Side-chain swaps in an antibody against PatD

The target is the heterocyst frequency control protein PatD from Oscillatoriales.

Target sequence: MLTSMLPPEPHQQKYQEFHQALLRLQGAARETAPNRAALLKEASALQQFFQEQILSLSVEELPPELMPWLQSYHTETHKQLRLLAADLSFWQAARQPGTIEQRSAQVRTRLETLISYSETVLG

Starting antibody Fv, with heavy (HC) and light (LC) chains each numbered sequentially: VH: EVQLVESGAEVKKPGSSVKVSCMASGGTFRKYAFSWVRQAPGQGLEWMGGILPKSGLTNYAQKFQGRVTITADASTSTVYMELSSLRSEDTAVYYCARGRSSRYSGPFSINMGVWGQGTTVTVSS VL: QSALTQPASLSGSPGQSITISCSGSSSNIGRYNFVSWYQQHPGKAPKLIIYDVSKRPSGVSDRLSGSKSGTTASLTISGLQAEDEADYYCSSLVDFLTLVFGGGTKLTVL

All structures and effects described here are predictions from a structural model, and none has been verified by measurement.

HC Pro107, in CDR-H3, rests against target Trp69 and Thr120, while LC Lys55 has no steady partner. Does binding get worse or better with HC P107F + LC K55N? Much worse, most likely. The model cannot place this mutant reliably. Phenylalanine may be too large for the proline's niche, though the two swaps cannot be judged separately. The starting design remains the current lead.

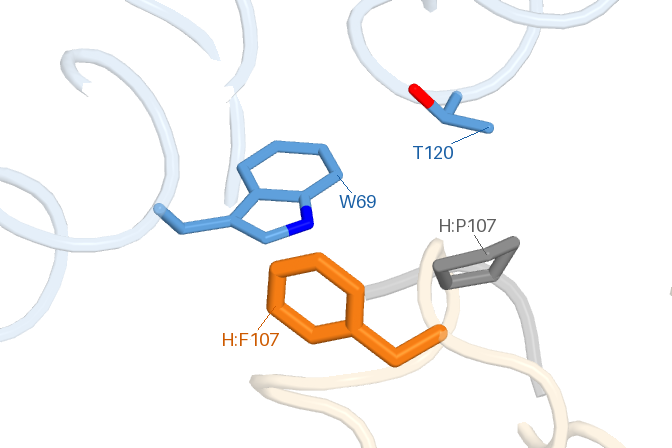
HC P107F beside target Trp69 and Thr120, with the old side chain gray, the new one orange and target residues blue. These views use one predicted model apiece and draw its polar contacts as dashes; some don't hold up in repeat predictions, and the text doesn't count them.

HC Leu57, in CDR-H2, lies against target Ser116. Is the effect of HC L57N on affinity positive, negative or null? Negative, by prediction, and no dependable pose emerges. Asparagine is similar in size but polar, so leucine's nonpolar surface probably matters against this helix.

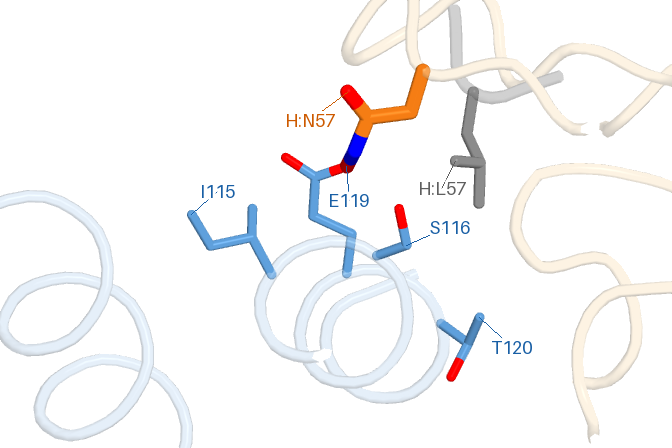
HC L57N near target Ile115, Ser116, Glu119 and Thr120.

HC Lys54 grazes target Gly123. LC Arg31, in CDR-L1, forms a salt bridge with target Glu76 but sits near the like-charged target Lys79. What does HC K54I + LC R31Y do to binding? It is predicted to impair it severely. Two positive charges disappear together, and with the mutant's placement uncertain, neither swap can be singled out.

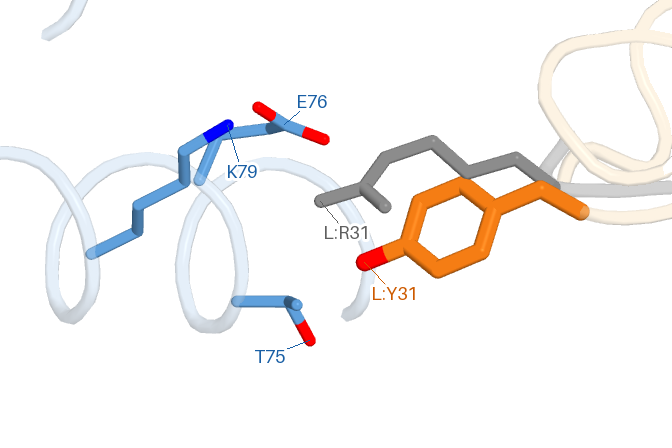
LC R31Y, overlaid on the earlier pose, with target Thr75, Glu76 and Lys79.

HC Leu57 meets target Ser116, and LC Phe34, in CDR-L1, leans on target Pro68 and Trp69. Is binding worse or better with HC L57G + LC F34M? Far worse, most likely, and the model finds no convincing arrangement. Glycine removes a side chain and methionine replaces a flat ring with a flexible chain, so both patches may lose packing.

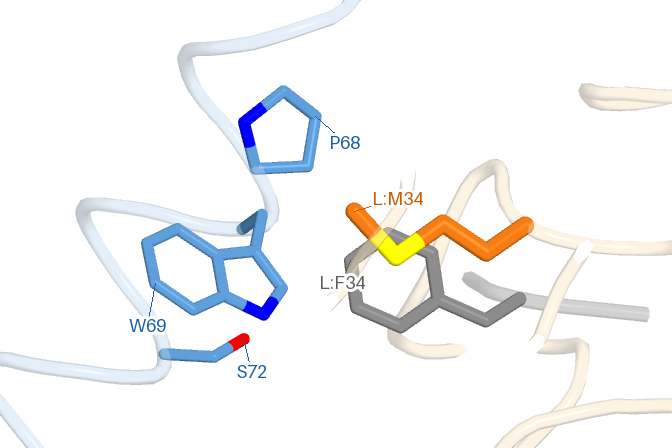
LC F34M beside target Pro68, Trp69 and Ser72.

HC Tyr104, in CDR-H3, covers target Leu66. Is the effect of HC Y104K on affinity positive, negative or null? The computed effect is strongly negative, with no trustworthy pose. A charged, mobile lysine is probably a poor substitute for an aromatic face against leucine.

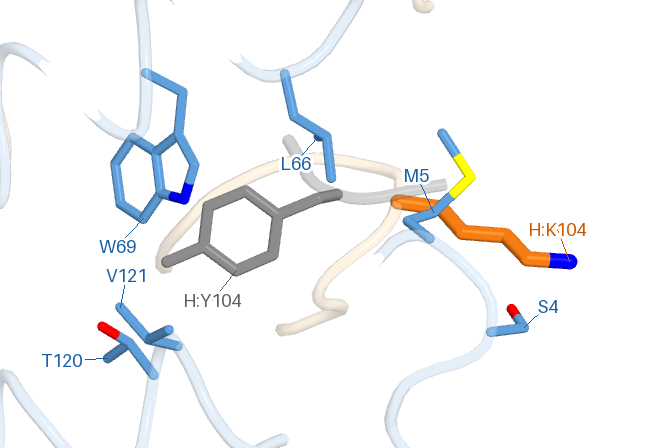
HC Y104K among target Met5, Leu66, Trp69 and Val121.

HC Pro107 touches target Trp69 and Thr120, and LC Phe96, in CDR-L3, nestles among target Trp69, Ser72, Tyr73, Glu76 and Tyr117. What does HC P107L + LC F96Y do to binding? It is expected to weaken it greatly. The model does not settle on a complex. Both swaps add bulk around target Trp69, and leucine also frees the backbone that proline restrains. Either change could be responsible.

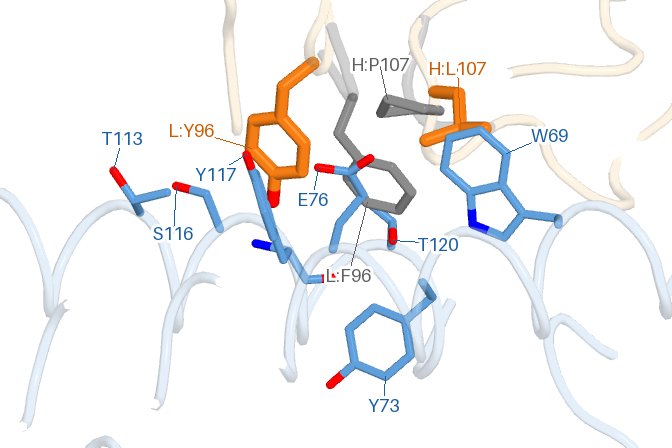
LC F96Y and HC P107L, overlaid on the earlier pose, with target Trp69, Tyr73, Tyr117 and Thr120.

HC Arg103 lies along target Glu65 and forms a salt bridge with it, while HC Pro107 sits on target Trp69 and Thr120. Does binding get worse or better with HC R103N + HC P107S? Much worse, most likely, and the docking becomes unreliable. The mutant gives up both a charge pair and a rigid nonpolar ring. Large and small replacements for the proline have now appeared in losing mutants, though always with a second swap.

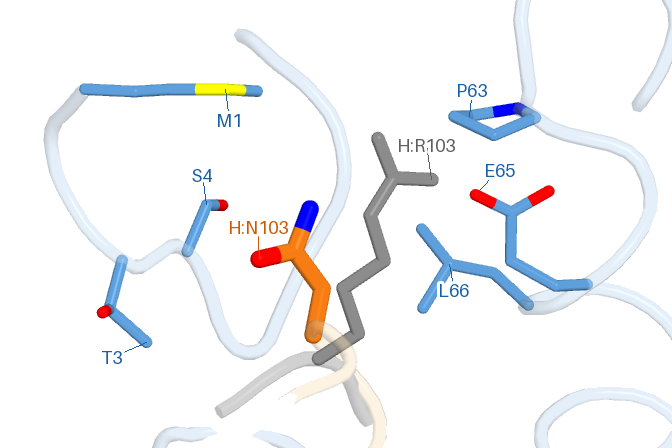
HC R103N, overlaid on the earlier pose, near target Pro63, Glu65 and Leu66.

HC Ser102, in CDR-H3, only brushes target Thr3. Is the effect of HC S102W on affinity positive, negative or null? Sharply negative, according to the model, which offers no credible pose. Tryptophan may crowd the target's nearby chain ends or distort the loop. A light contact need not mean spare room.

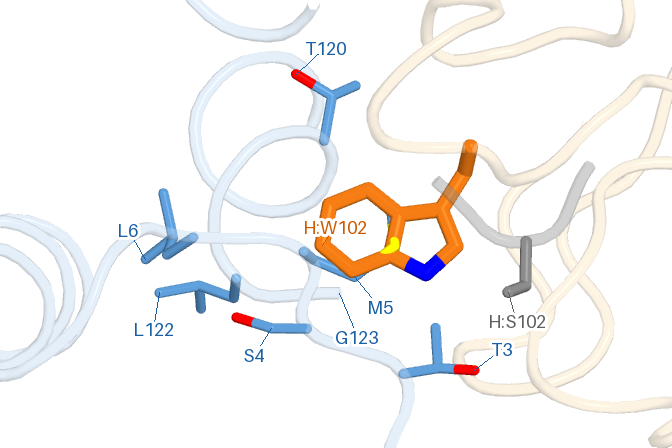
HC S102W, overlaid on the earlier pose, near target Thr3, Met5, Leu122 and Gly123.

HC Ser55, in CDR-H2, just reaches target Glu119, and LC Phe34 rests on target Pro68 and Trp69. What does HC S55G + LC F34N do to binding? It is predicted to impair it badly, leaving the pose in doubt. A small polar amide seems ill suited to covering two rings, although the glycine may also contribute by loosening its loop.

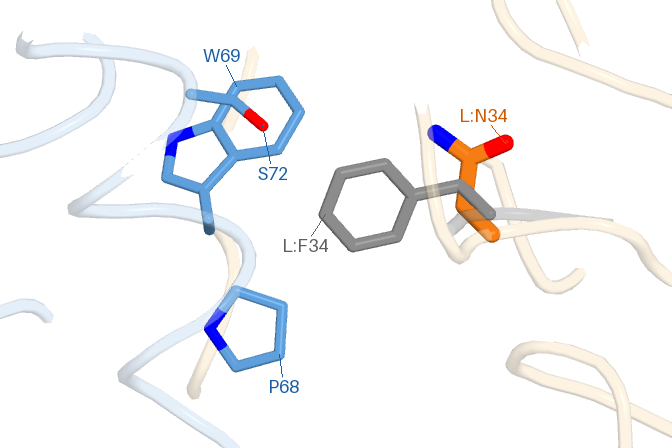
LC F34N, overlaid on the earlier pose, with target Pro68, Trp69 and Ser72.

LC Phe96 is surrounded by target Trp69, Ser72, Tyr73, Glu76 and Tyr117. Is binding worse or better with LC F96M? Better, most likely. Methionine keeps the same neighbors, so the contacts alone do not explain the gain. Its flexible nonpolar chain may fit between the helices more comfortably than a rigid ring. This mutant becomes the current lead.

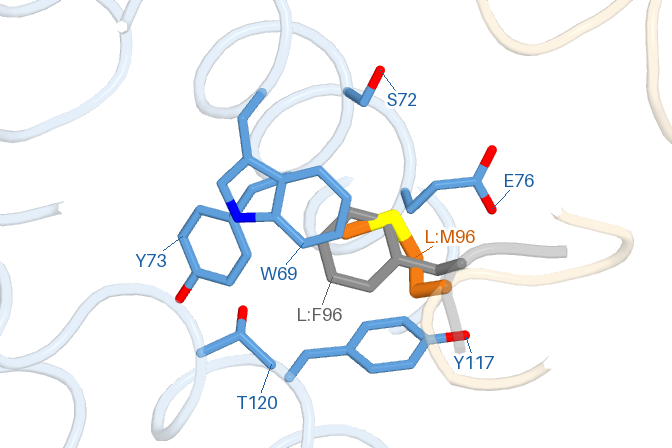
LC F96M among target Trp69, Ser72, Tyr73, Glu76 and Tyr117.

HC Ser55 skims target Glu119, and LC Asp52, in CDR-L2, makes no lasting contact. Is the effect of HC S55R + LC D52Q on affinity positive, negative or null? Positive, by prediction. HC Arg55 lies against target Glu119 and Leu122, and LC Gln52 hydrogen-bonds to the backbone of target Glu65. Elsewhere, LC Tyr51 gains a hydrogen bond to that glutamate, and HC Tyr104 picks up target Pro7. Longer reach and less negative charge plausibly suit these acidic spots, but the credit is shared. Both swaps join LC F96M in the current lead.

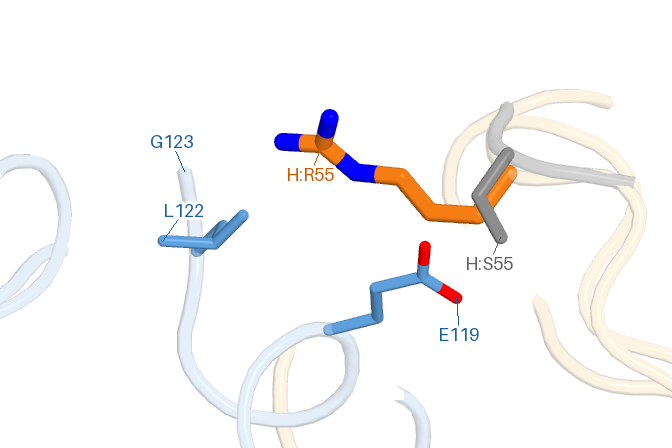
HC S55R beside target Glu119, Leu122 and Gly123.

HC Lys31 and LC Leu99 have no steady target partners, while LC Arg31 pairs with target Glu76 close to target Lys79. What does HC K31Q + LC R31Y + LC L99V do to binding? It is predicted to enhance it. LC Tyr31 hydrogen-bonds to target Glu76, the other two new residues stay out of steady contact, and LC Tyr32 stops packing against that glutamate. A neutral donor may satisfy the acid without repelling the lysine, though no mutant tests it alone. Its earlier loss alongside HC K54I may therefore reflect that partner or the older background. All three swaps enter the current lead.

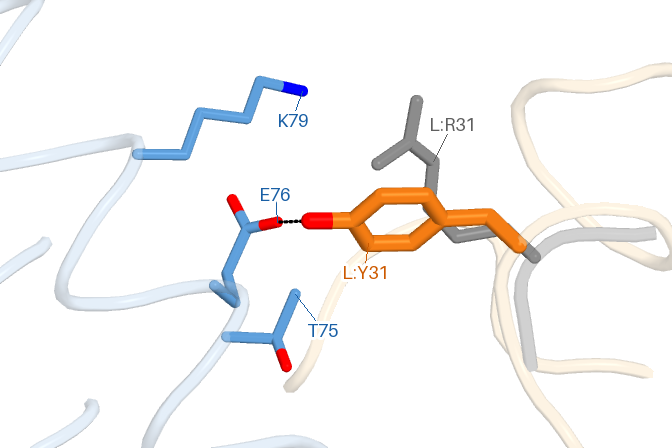
LC R31Y beside target Thr75, Glu76 and Lys79.

LC Phe34 covers target Pro68 and Trp69, and the framework residue LC Tyr51 both touches and hydrogen-bonds to target Glu65. Does binding get worse or better with LC F34I + LC Y51F? Far worse, most likely. Both new residues keep their packing partners, and LC Gln52 now presses on target Glu65 too, but the tyrosine's hydrogen bond is gone. Losing that hydroxyl, losing the flat ring at LC position 34, or both could explain the drop. The current lead stands.

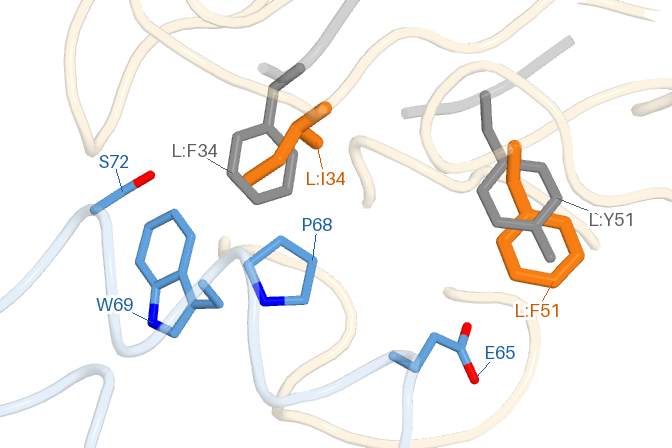
LC F34I and LC Y51F with target Glu65, Pro68, Trp69 and Ser72.

LC Tyr31 hydrogen-bonds to target Glu76, and LC Phe34 sits on target Pro68 and Trp69. Is the effect of LC Y31R + LC F34M on affinity positive, negative or null? Strongly negative, in the model. Arginine restores the salt bridge along with the like charge near target Lys79, and methionine holds target Trp69 but loses Pro68. LC Tyr32, Gln52 and Lys55 gain contacts with target Ser72, Glu65 and the Pro64 backbone, respectively. These apparently cannot offset the renewed repulsion, the missing ring, or both.

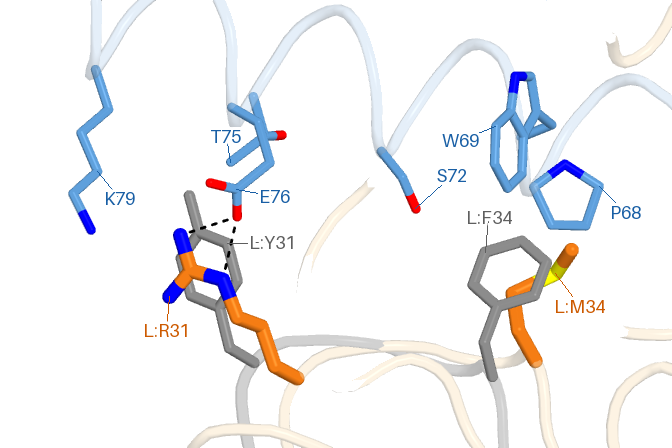
LC F34M and LC Y31R with target Pro68, Trp69, Glu76 and Lys79.

HC Arg30, in CDR-H1, has no regular partner, while LC Tyr31 engages target Glu76 and LC Phe34 meets target Pro68 and Trp69. What does HC R30S + LC Y31R + LC F34M do to binding? It is expected to impair it. HC Ser30 makes no steady contact, and LC Arg31 again sits between attraction and repulsion. LC Met34 reaches both target rings this time, HC Arg55 gains packing on target Glu119, and LC Tyr32 on target Ser72 and Glu76. The loss is milder than with the LC pair alone, but any help from the serine is presumably indirect.

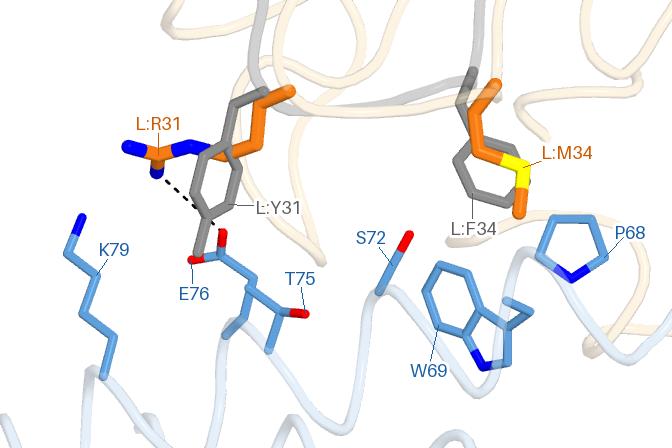
LC F34M and LC Y31R, in the mutant carrying HC R30S, with target Pro68, Trp69, Glu76 and Lys79.

HC Arg100, in CDR-H3, forms a salt bridge with target Glu65. LC Tyr31 still bonds to target Glu76, and LC Phe34 covers target Pro68 and Trp69. Is binding worse or better with HC R100Y + LC Y31R + LC F34M? Much worse, most likely. HC Tyr100 finds no steady partner, LC Met34 touches both rings, and LC Arg31 regains its salt bridge and its like-charged neighbor. Losing the charge pair at target Glu65 could hurt, but the LC swaps already fare this badly without the third.

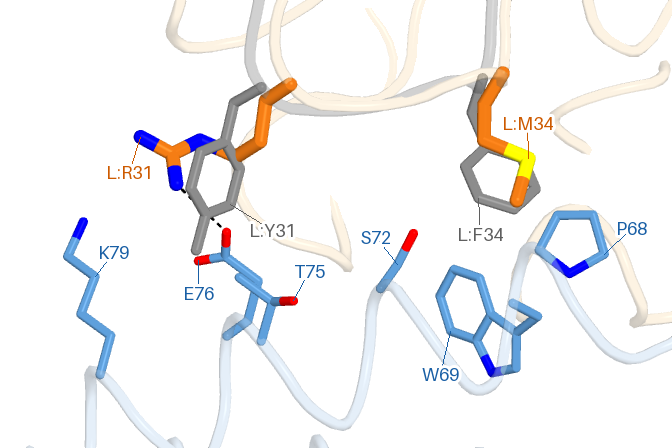
LC F34M and LC Y31R, in the mutant carrying HC R100Y, with target Pro68, Trp69, Glu76 and Lys79.

HC Ser101, in CDR-H3, makes glancing contact with target Glu65. Is the effect of HC S101A on affinity positive, negative or null? Negative, by prediction. Alanine has no steady target contact. So faint a loss hardly explains the result, and the hydroxyl may instead help shape the loop. The current lead is unchanged.

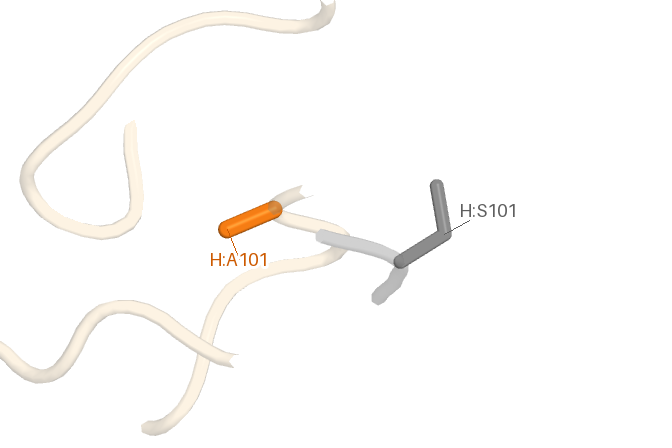
HC S101A, with the old binder overlaid on the new pose and no target residue close enough to draw.

The best design overall carries HC K31Q + HC S55R + LC R31Y + LC D52Q + LC F96M + LC L99V. It is predicted to bind far better than the start, with a confidently modelled interface.

Final sequence: VH: EVQLVESGAEVKKPGSSVKVSCMASGGTFRQYAFSWVRQAPGQGLEWMGGILPKRGLTNYAQKFQGRVTITADASTSTVYMELSSLRSEDTAVYYCARGRSSRYSGPFSINMGVWGQGTTVTVSS VL: QSALTQPASLSGSPGQSITISCSGSSSNIGYYNFVSWYQQHPGKAPKLIIYQVSKRPSGVSDRLSGSKSGTTASLTISGLQAEDEADYYCSSLVDMLTVVFGGGTKLTVL

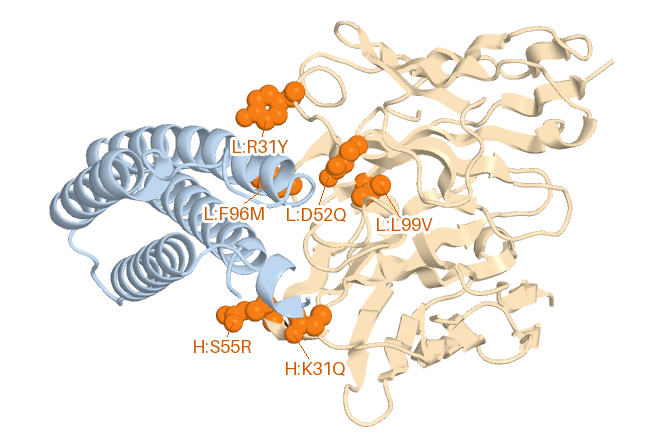
The whole final complex, with the target pale blue, the binder pale orange and side chains that differ from the start as orange spheres.

The predictions favor close nonpolar packing around target Trp69, supplied by HC Pro107, HC Ile110, LC Phe34, LC Leu93 and LC Met96. Flexible methionine is preferred at LC position 96, where it joins LC Leu97 against target Tyr117. Every mutant replacing HC Pro107 or LC Phe34 loses, although none changes either alone. Single swaps support keeping aromatic HC Tyr104 on target Leu66 and nonpolar HC Leu57 on target Ser116.

Around this core, the model favors a positive charge and hydrogen-bond donors for target Glu65, from HC Arg100, LC Tyr51 and LC Gln52. A neutral donor, LC Tyr31, appears to suit target Glu76. At the target's C-terminal end, long side chains provide reach, with HC Arg55 on target Leu122 and HC Lys54 bonding to the backbone of target Gly123. The predictions argue against bulk at HC position 102, removing the hydroxyl of HC Ser101, polar replacements at HC positions 57 and 104, and, more tentatively, a positive charge beside target Lys79.